Interviewer: The target is the bacterial CRISPR-associated endoribonuclease Cas2.

Its sequence is: MLFVSYDIKDDKTRTRFSKYLSKYGYRVQYSIFCVKNSDRILNLIKAEIENKFKKQFRESDSVMIYKVDKNSIINYGYPIHENDDIIII

The starting minibinder is: SRELREFARRVRALYRAVVREVPLSRKQRKKLRKGFKQVINFIGLLMGSGEDIEDLLDFIRMFARHILSNLAKSLNRRDRRRVRRLYRRYLQ

Co-folded model of the target and the binder:
Amino acid sequence: MLFVSYDIKDDKTRTRFSKYLSKYGYRVQYSIFCVKNSDRILNLIKAEIENKFKKQFRESDSVMIYKVDKNSIINYGYPIHENDDIIII
Amino acid sequence: SRELREFARRVRALYRAVVREVPLSRKQRKKLRKGFKQVINFIGLLMGSGEDIEDLLDFIRMFARHILSNLAKSLNRRDRRRVRRLYRRYLQ
């Protein structure tokens, strides 16, 4: 799984970035998206950050992109990732 | 791809079935419509992308499941069970 997490202070910049990420996946927490794990999509996201969104960041803003093995996710409360024991929907 | 187009039709059919069979408020319907529009747009983006079809279908299932699970937070137990049955019928 590919996760994008961000801490963006400006409300307008944060909204534009989350709308952009919605093209490639879905929000799992307030500032965390799960996106399709594809080298093409990763490269598109990196390019959009570098050429557009980075220019809108304040000094304290950050974006992290990281790969996660779905079997290594430990989840409490509402499931981000379904395991064999629990079906919420 | 033909497989991806067929799956898109099943996603649309699931959306219509939920709207038809589950009593939803105006706010809930708007949220559902927005979420399924995102799923359909994602499918269109990856049409012809060369991604492994089974991995792509699995991600689309997860995406649609996430949309319905968020909706289900605001539903009673009976309506959640109906959403679950519809999800399984159309996407599994």
């Amino acid at each position: 799984m590919l996760f994008v997490s961000y801490d963006i202070k400006d409300d307008k910049t944060r909204t534009r970035f989350s709308k952009y990420l919605s093209k490639y996946g879905y929000r799992v927490q307030y500032s965390i998206f799960c996106v399709k794990n594809s080298d093409r999509i990763l490269n598109l996201i990196k390019a959009e950050i570098e050429n557009k969104f980075k220019k809108q960041f304040r000094e304290s803003d950050s974006v992290m992109i990281y790969k996660v093995d779905k079997n290594s996710i430990i989840n409490y409360g509402y499931p981000i990732h379904e395991n064999d024991d629990i079906i919420i929907i | 791809s033909r497989e991806l187009r067929e799956f898109a039709r099943r996603v649309r059919a699931l959306y219509r079935a939920v709207v038809r069979e589950v009593p939803l408020s105006r706010k809930q319907r708007k949220k559902l419509r927005k979420g399924f529009k995102q799923v359909i747009n994602f499918i269109g983006l990856l049409m012809g992308s060369g991604e492994d079809i089974e991995d792509l279908l699995d991600f689309i299932r997860m995406f649609a499941r996430h949309i319905l699970s968020n909706l289900a937070k605001s539903l009673n137990r009976r309506d959640r069970r109906r959403v679950r049955r519809l999800y399984r019928r159309y996407l599994q």

Designer: Every structure and binding outcome here is a computed prediction, with nothing measured experimentally.

Interviewer: The first round changes binder asparagine 70 to arginine. Asn70 makes a backbone hydrogen bond to target Tyr78. What happens?

Designer: The substitution is predicted to be neutral, so the start remains the running best. Arginine keeps the bond, probably because it doesn't depend on the side chain.

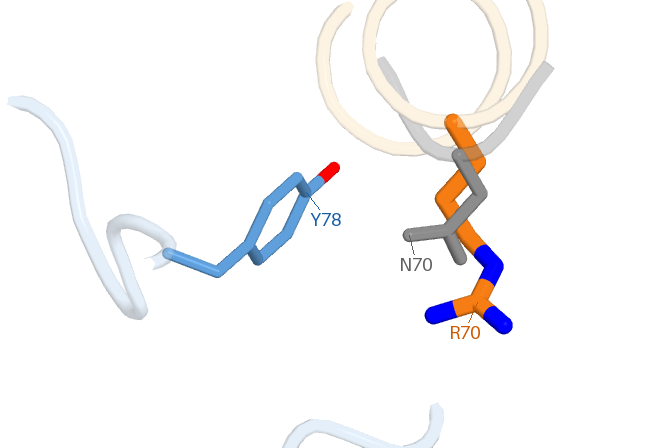
Asparagine 70 to arginine beside target Tyr78, with the old side chain gray, the new one orange and the target blue. These views use one predicted model apiece and draw its polar contacts as dashes; a bond that most other predictions lack is treated as absent in the text.

Interviewer: What about leucine 56 to tryptophan? The leucine rests against target Lys36.

Designer: Predicted binding hardly moves, and leucine stays. Tryptophan adds target Ser38 and Ile41, and binder Asp55 gains a salt bridge to Lys36. But binder Leu46 loses Ile41 and binder Ser69 stops packing against target Tyr78, so the changes may cancel.

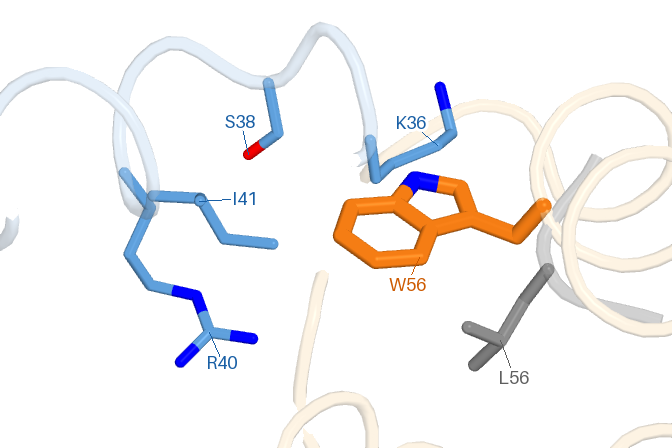
Leucine 56 to tryptophan, with target Lys36, Ser38 and Ile41.

Interviewer: And phenylalanine 63 to tryptophan? That ring lies on target Gly25 and Tyr26.

Designer: It outperforms the start by a wide margin in silico and becomes the running best. Trp63 keeps both contacts and reaches target Tyr24. Glycine has no side chain, so the broader ring plausibly covers exposed backbone between the tyrosines.

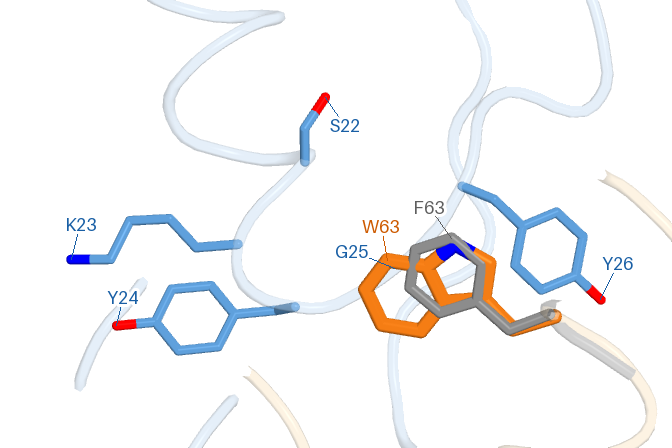
Phenylalanine 63 to tryptophan, with target Tyr24, Gly25 and Tyr26.

Interviewer: Next come arginine 84 to lysine and arginine 88 to leucine, in the fourth helix. The former grazes target Ile87, and the latter has no stable partner.

Designer: The pair is predicted to be neutral and is dropped. Neither new residue holds the target, and binder Ser69 and Arg80 lose contacts with target Tyr78 and Ile89, which apparently matter little.

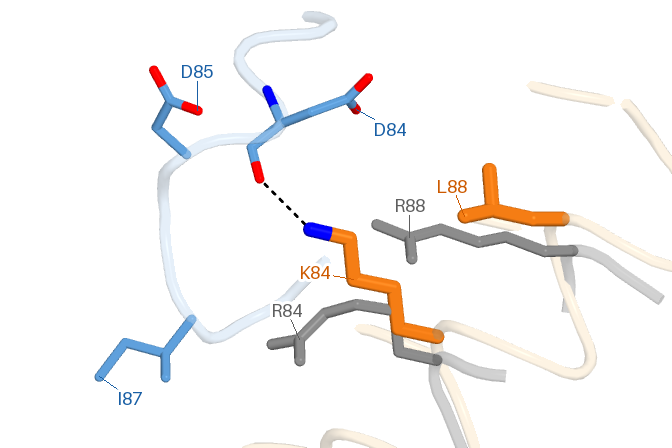
Arginine 84 to lysine and arginine 88 to leucine, with target Asp84, Asp85 and Ile87.

Interviewer: How about tryptophan 63 to glutamate with serine 69 to lysine? Trp63 covers target Tyr24 through Tyr26, and Ser69 has a backbone hydrogen bond to target Tyr78.

Designer: This variant is far less likely to bind, by the model, and has no reliable placement. Putting a charge on the aromatic patch is a likely cause, though the lysine may contribute.

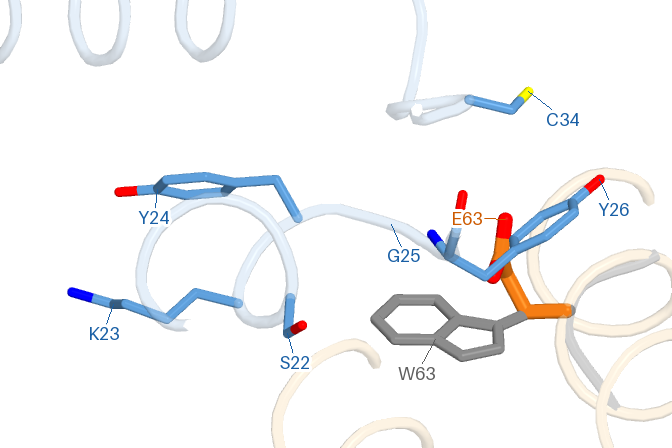
Tryptophan 63 to glutamate, overlaid on the earlier pose, with target Tyr24 through Tyr26.

Interviewer: Take glutamate 51 to glutamine with phenylalanine 59 to tryptophan. Glu51, in a loop, forms a salt bridge with target Lys36 and a hydrogen bond with Ser38. Phe59 sits against target Gly25, Tyr26, Cys34, Val35 and Lys36.

Designer: The modelled interface deteriorates, so neither is kept. Gln51 only brushes its partners, and Trp59 loses Gly25. Lost charge or an oversized ring could be responsible, despite new binder contacts from Asp55 to target Lys36 and from Ala72 and Arg84 to target Ile89.

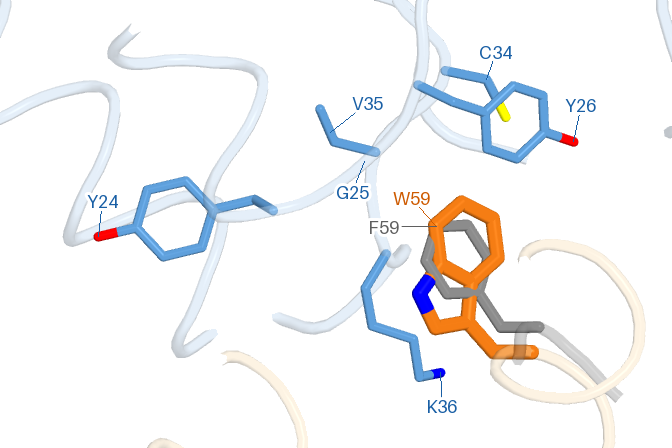
Phenylalanine 59 to tryptophan, with target Gly25, Tyr26 and Cys34 through Lys36.

Interviewer: What of phenylalanine 42 to arginine with histidine 66 to tyrosine? Phe42, in the second helix, touches target Tyr24, Lys36 and Ile41. His66 leans on target Tyr26 and hydrogen-bonds to the backbone of Arg27.

Designer: Together they are predicted to be strongly deleterious, leaving no trustworthy pose. Arginine may be unwelcome beside the positive Lys36, or tyrosine too long for the backbone bond.

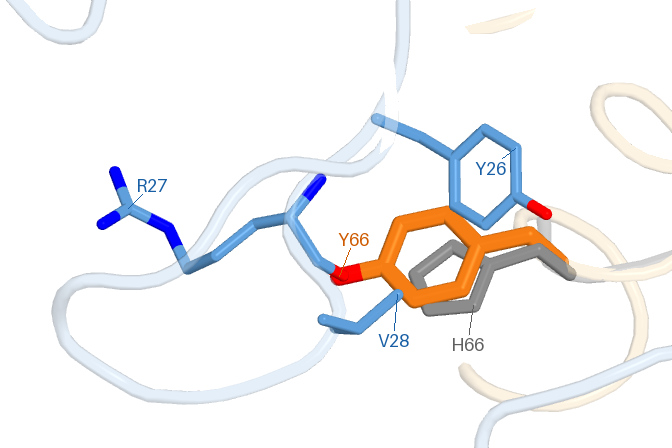
Histidine 66 to tyrosine, overlaid on the earlier pose, with target Tyr26, Arg27 and Val28.

Interviewer: And lysine 73 to phenylalanine with tyrosine 87 to methionine? Lys73 lies against target Tyr78, while binder Tyr87 has no lasting contact.

Designer: They tie with the running best in silico and aren't retained. Phe73 keeps Tyr78, binder His66 also reaches it, and Met87 meets target Ile86. Contacts lost by binder Ser69 and Arg80 may offset that.

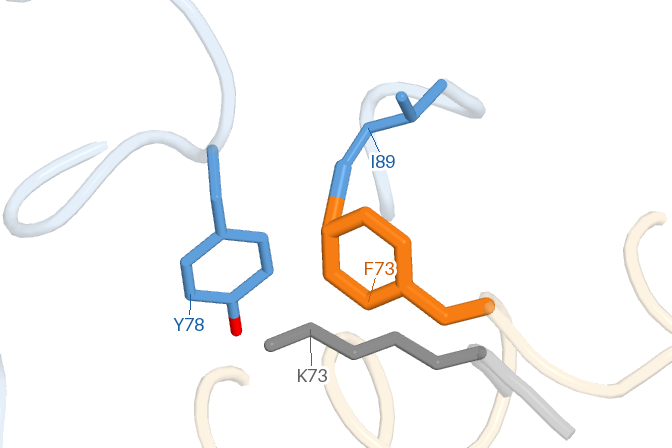
Lysine 73 to phenylalanine, with target Tyr78 and Ile89.

Interviewer: This round pairs tryptophan 63 to phenylalanine with arginine 84 to tyrosine. Trp63 spans target Tyr24 through Tyr26, and Arg84 skims target Ile87.

Designer: The pair underperforms in silico. Tyr84 gains target Ile88 and binder Met62 gains target Met1, but Phe63 gives up Tyr24. The earlier single substitution points to the smaller ring as the cause.

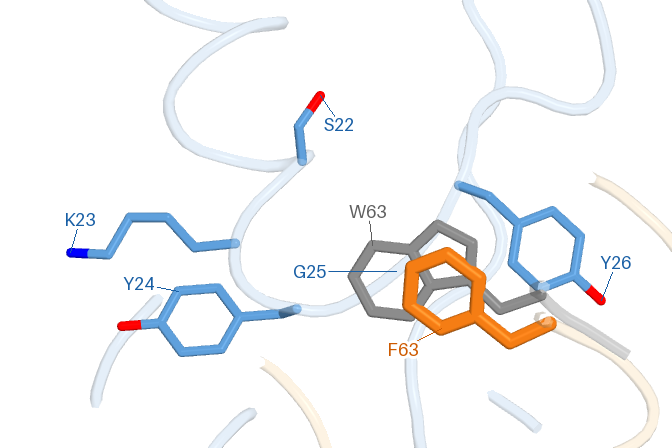
Tryptophan 63 to phenylalanine, with target Ser22 through Tyr26.

Interviewer: What about phenylalanine 42 to tyrosine and phenylalanine 59 to tyrosine? Both rings touch target Lys36, one beside Tyr24 and the other beside Cys34 and Val35.

Designer: They are predicted to diminish binding sharply, and the model can't settle on a complex. Each adds only a hydroxyl, so at least one site may lack room or a partner for a polar group.

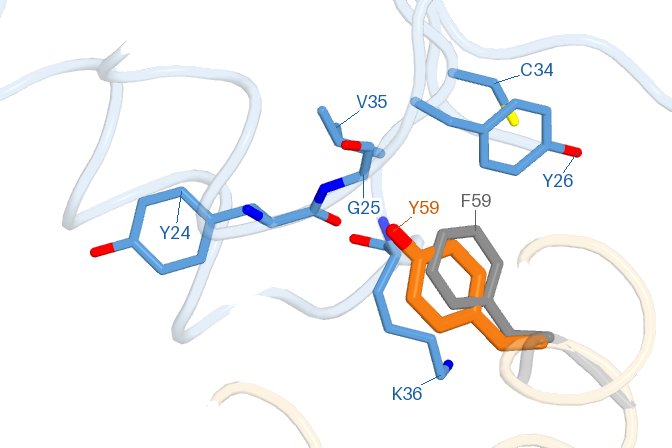
Phenylalanine 59 to tyrosine, overlaid on the earlier pose, with target Tyr26 and Cys34 through Lys36.

Interviewer: And serine 49 to asparagine, a loop residue that grazes target Arg40?

Designer: Modelled binding is about the same, so serine stays. Asparagine is just as marginal there, suggesting a peripheral site. Binder Tyr87 picks up target Ile86, while binder Arg80 loses target Ile89.

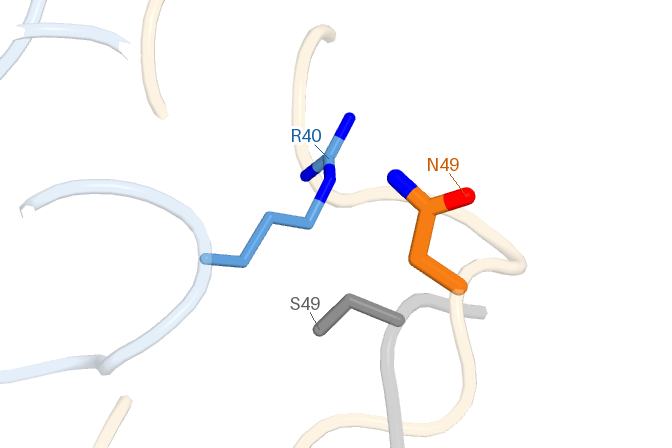
Serine 49 to asparagine, with target Arg40.

Interviewer: Next is methionine 62 to glutamate with tryptophan 63 to phenylalanine. Met62 lightly contacts target Met1 and Tyr26, beside Trp63 on its tyrosine patch.

Designer: The variant is less likely to bind, by the model. Glu62 forms a salt bridge with target Lys70, which apparently can't make up for Phe63 missing target Tyr24.

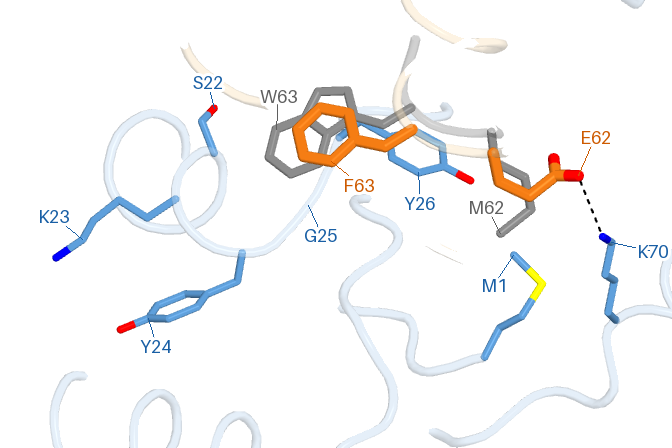
Methionine 62 to glutamate and tryptophan 63 to phenylalanine, with target Met1, Tyr24, Tyr26 and Lys70.

Interviewer: How do phenylalanine 59 to tyrosine and tryptophan 63 to histidine fare? These third-helix neighbours share target Gly25 and Tyr26.

Designer: They underperform heavily in silico, with no dependable pose. Both make the central face more polar, and histidine covers less surface, though their separate effects are unknown.

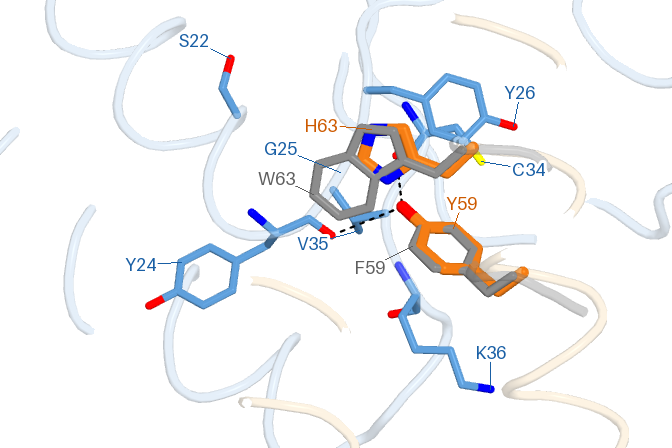
Phenylalanine 59 to tyrosine and tryptophan 63 to histidine, with target Tyr24 through Tyr26 and Cys34 through Lys36.

Interviewer: And phenylalanine 42 to tryptophan with lysine 73 to tyrosine? Phe42 meets target Tyr24, Lys36 and Ile41, and Lys73 meets target Tyr78.

Designer: Predicted binding falls steeply, and the binder's placement becomes uncertain. Position 73 has tolerated an aromatic ring, so crowding at 42 is the likelier explanation, though unproven.

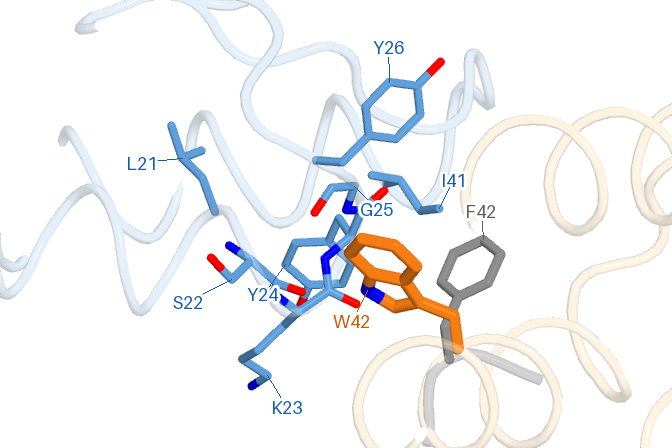
Phenylalanine 42 to tryptophan, overlaid on the earlier pose, with target Tyr24 and Ile41.

Interviewer: Consider leucine 56 to valine with arginine 65 to alanine. Leu56 touches target Lys36, and Arg65 hydrogen-bonds to the backbone of target Asn83.

Designer: The pair is predicted to boost binding and joins Trp63 in the running best. Val56 only grazes Lys36, and Ala65 brushes target Ile86, against which binder Tyr87 now packs. These contacts don't clearly explain the gain, and neither substitution can take sole credit.

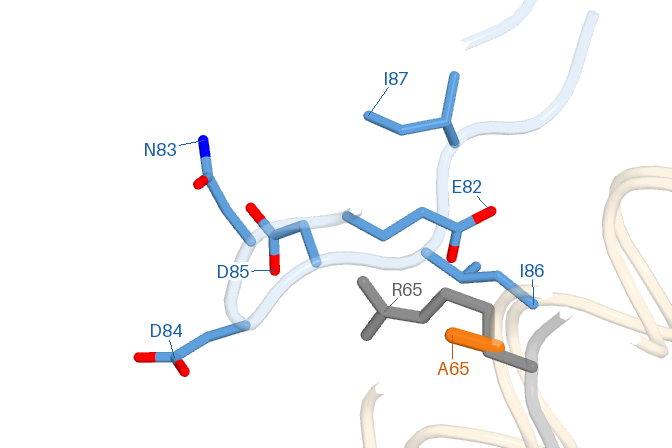
Arginine 65 to alanine, with target Glu82 through Ile87.

Interviewer: What about phenylalanine 59 to valine with histidine 66 to tyrosine? Both old residues touch target Tyr26, with Phe59 extending to Cys34 through Lys36 and His66 bonding to Arg27.

Designer: The model rates this far less likely to bind and finds no convincing arrangement. Valine may leave a hollow where the ring sat, and tyrosine may break the backbone bond.

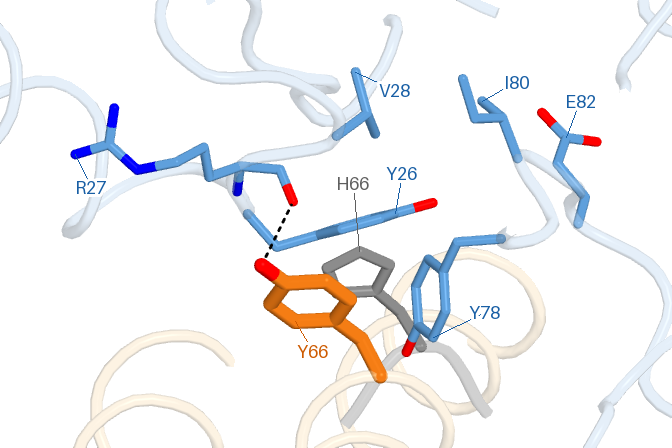
Histidine 66 to tyrosine, with target Tyr26, Arg27 and Tyr78.

Interviewer: And leucine 46 to methionine with arginine 84 to tyrosine? Leu46 skims target Arg40 and Ile41, while Arg84 now rests on target Ile86.

Designer: The modelled interface improves, making this the running best. Met46 makes the same light contacts, and Tyr84 grazes target Tyr78 and Ile86. Binder Phe42 and Ser69 actually lose packing against Ile41 and Tyr78, so the contacts leave the benefit unexplained.

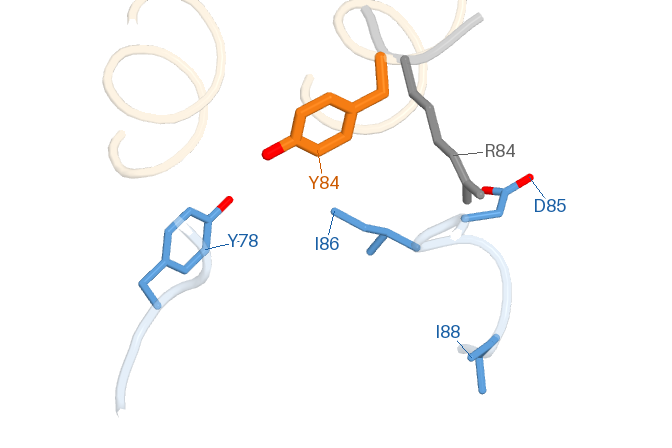
Arginine 84 to tyrosine, with target Tyr78, Ile86 and Ile88.

Interviewer: How about serine 49 to proline with tryptophan 63 to phenylalanine? Ser49 brushes target Arg40, and Trp63 still covers target Tyr24 through Tyr26.

Designer: The combination is predicted to be deleterious and is dropped. Pro49 has no stable partner, and binder Val56 gains packing against target Lys36. Phe63 again loses Tyr24, the probable cause, though proline could also strain the loop.

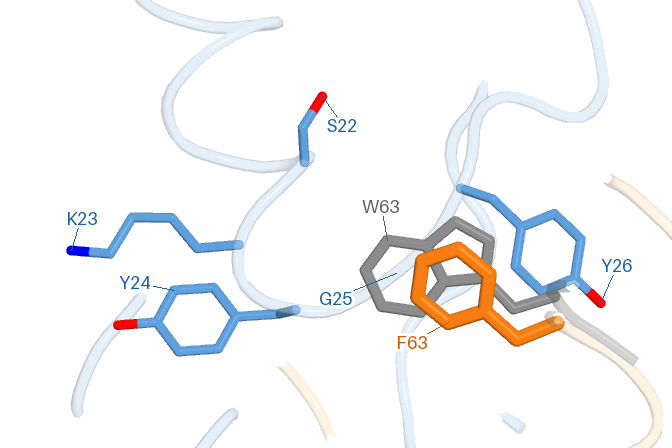
Tryptophan 63 to phenylalanine, with target Tyr24, Gly25 and Tyr26.

Interviewer: Which design is best overall?

Designer: The one carrying Met46, Val56, Trp63, Ala65 and Tyr84. It far outperforms the start in silico, and its interface is predicted with confidence.

Its sequence is: SRELREFARRVRALYRAVVREVPLSRKQRKKLRKGFKQVINFIGLMMGSGEDIEDVLDFIRMWAAHILSNLAKSLNRRDRRRVYRLYRRYLQ

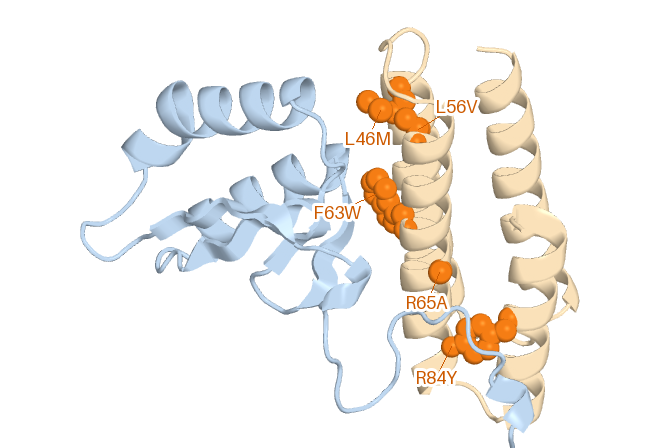
The final complex, with the target pale blue, the binder pale orange and side chains that differ from the start as orange spheres.

Interviewer: What does this target want from a binder?

Designer: The predictions favor an aromatic face over target Tyr24 through Tyr26 and Cys34 through Lys36. The clearest preference is tryptophan at binder position 63, where it reaches a tyrosine that phenylalanine misses. They also favor keeping binder Phe42 and Phe59 as plain nonpolar rings, and His66 for its bond to the target backbone, though that evidence comes from paired substitutions.

Around this core, binder Leu45 lies on target Tyr24, Glu51 hydrogen-bonds to target Ser38, and Lys73 rests on target Tyr78. Binder positions 56, 70, 73 and 84 appear more tolerant. The predictions argue against adding polarity to the core rings, resizing them, or trading their packing for extra contacts at the rim.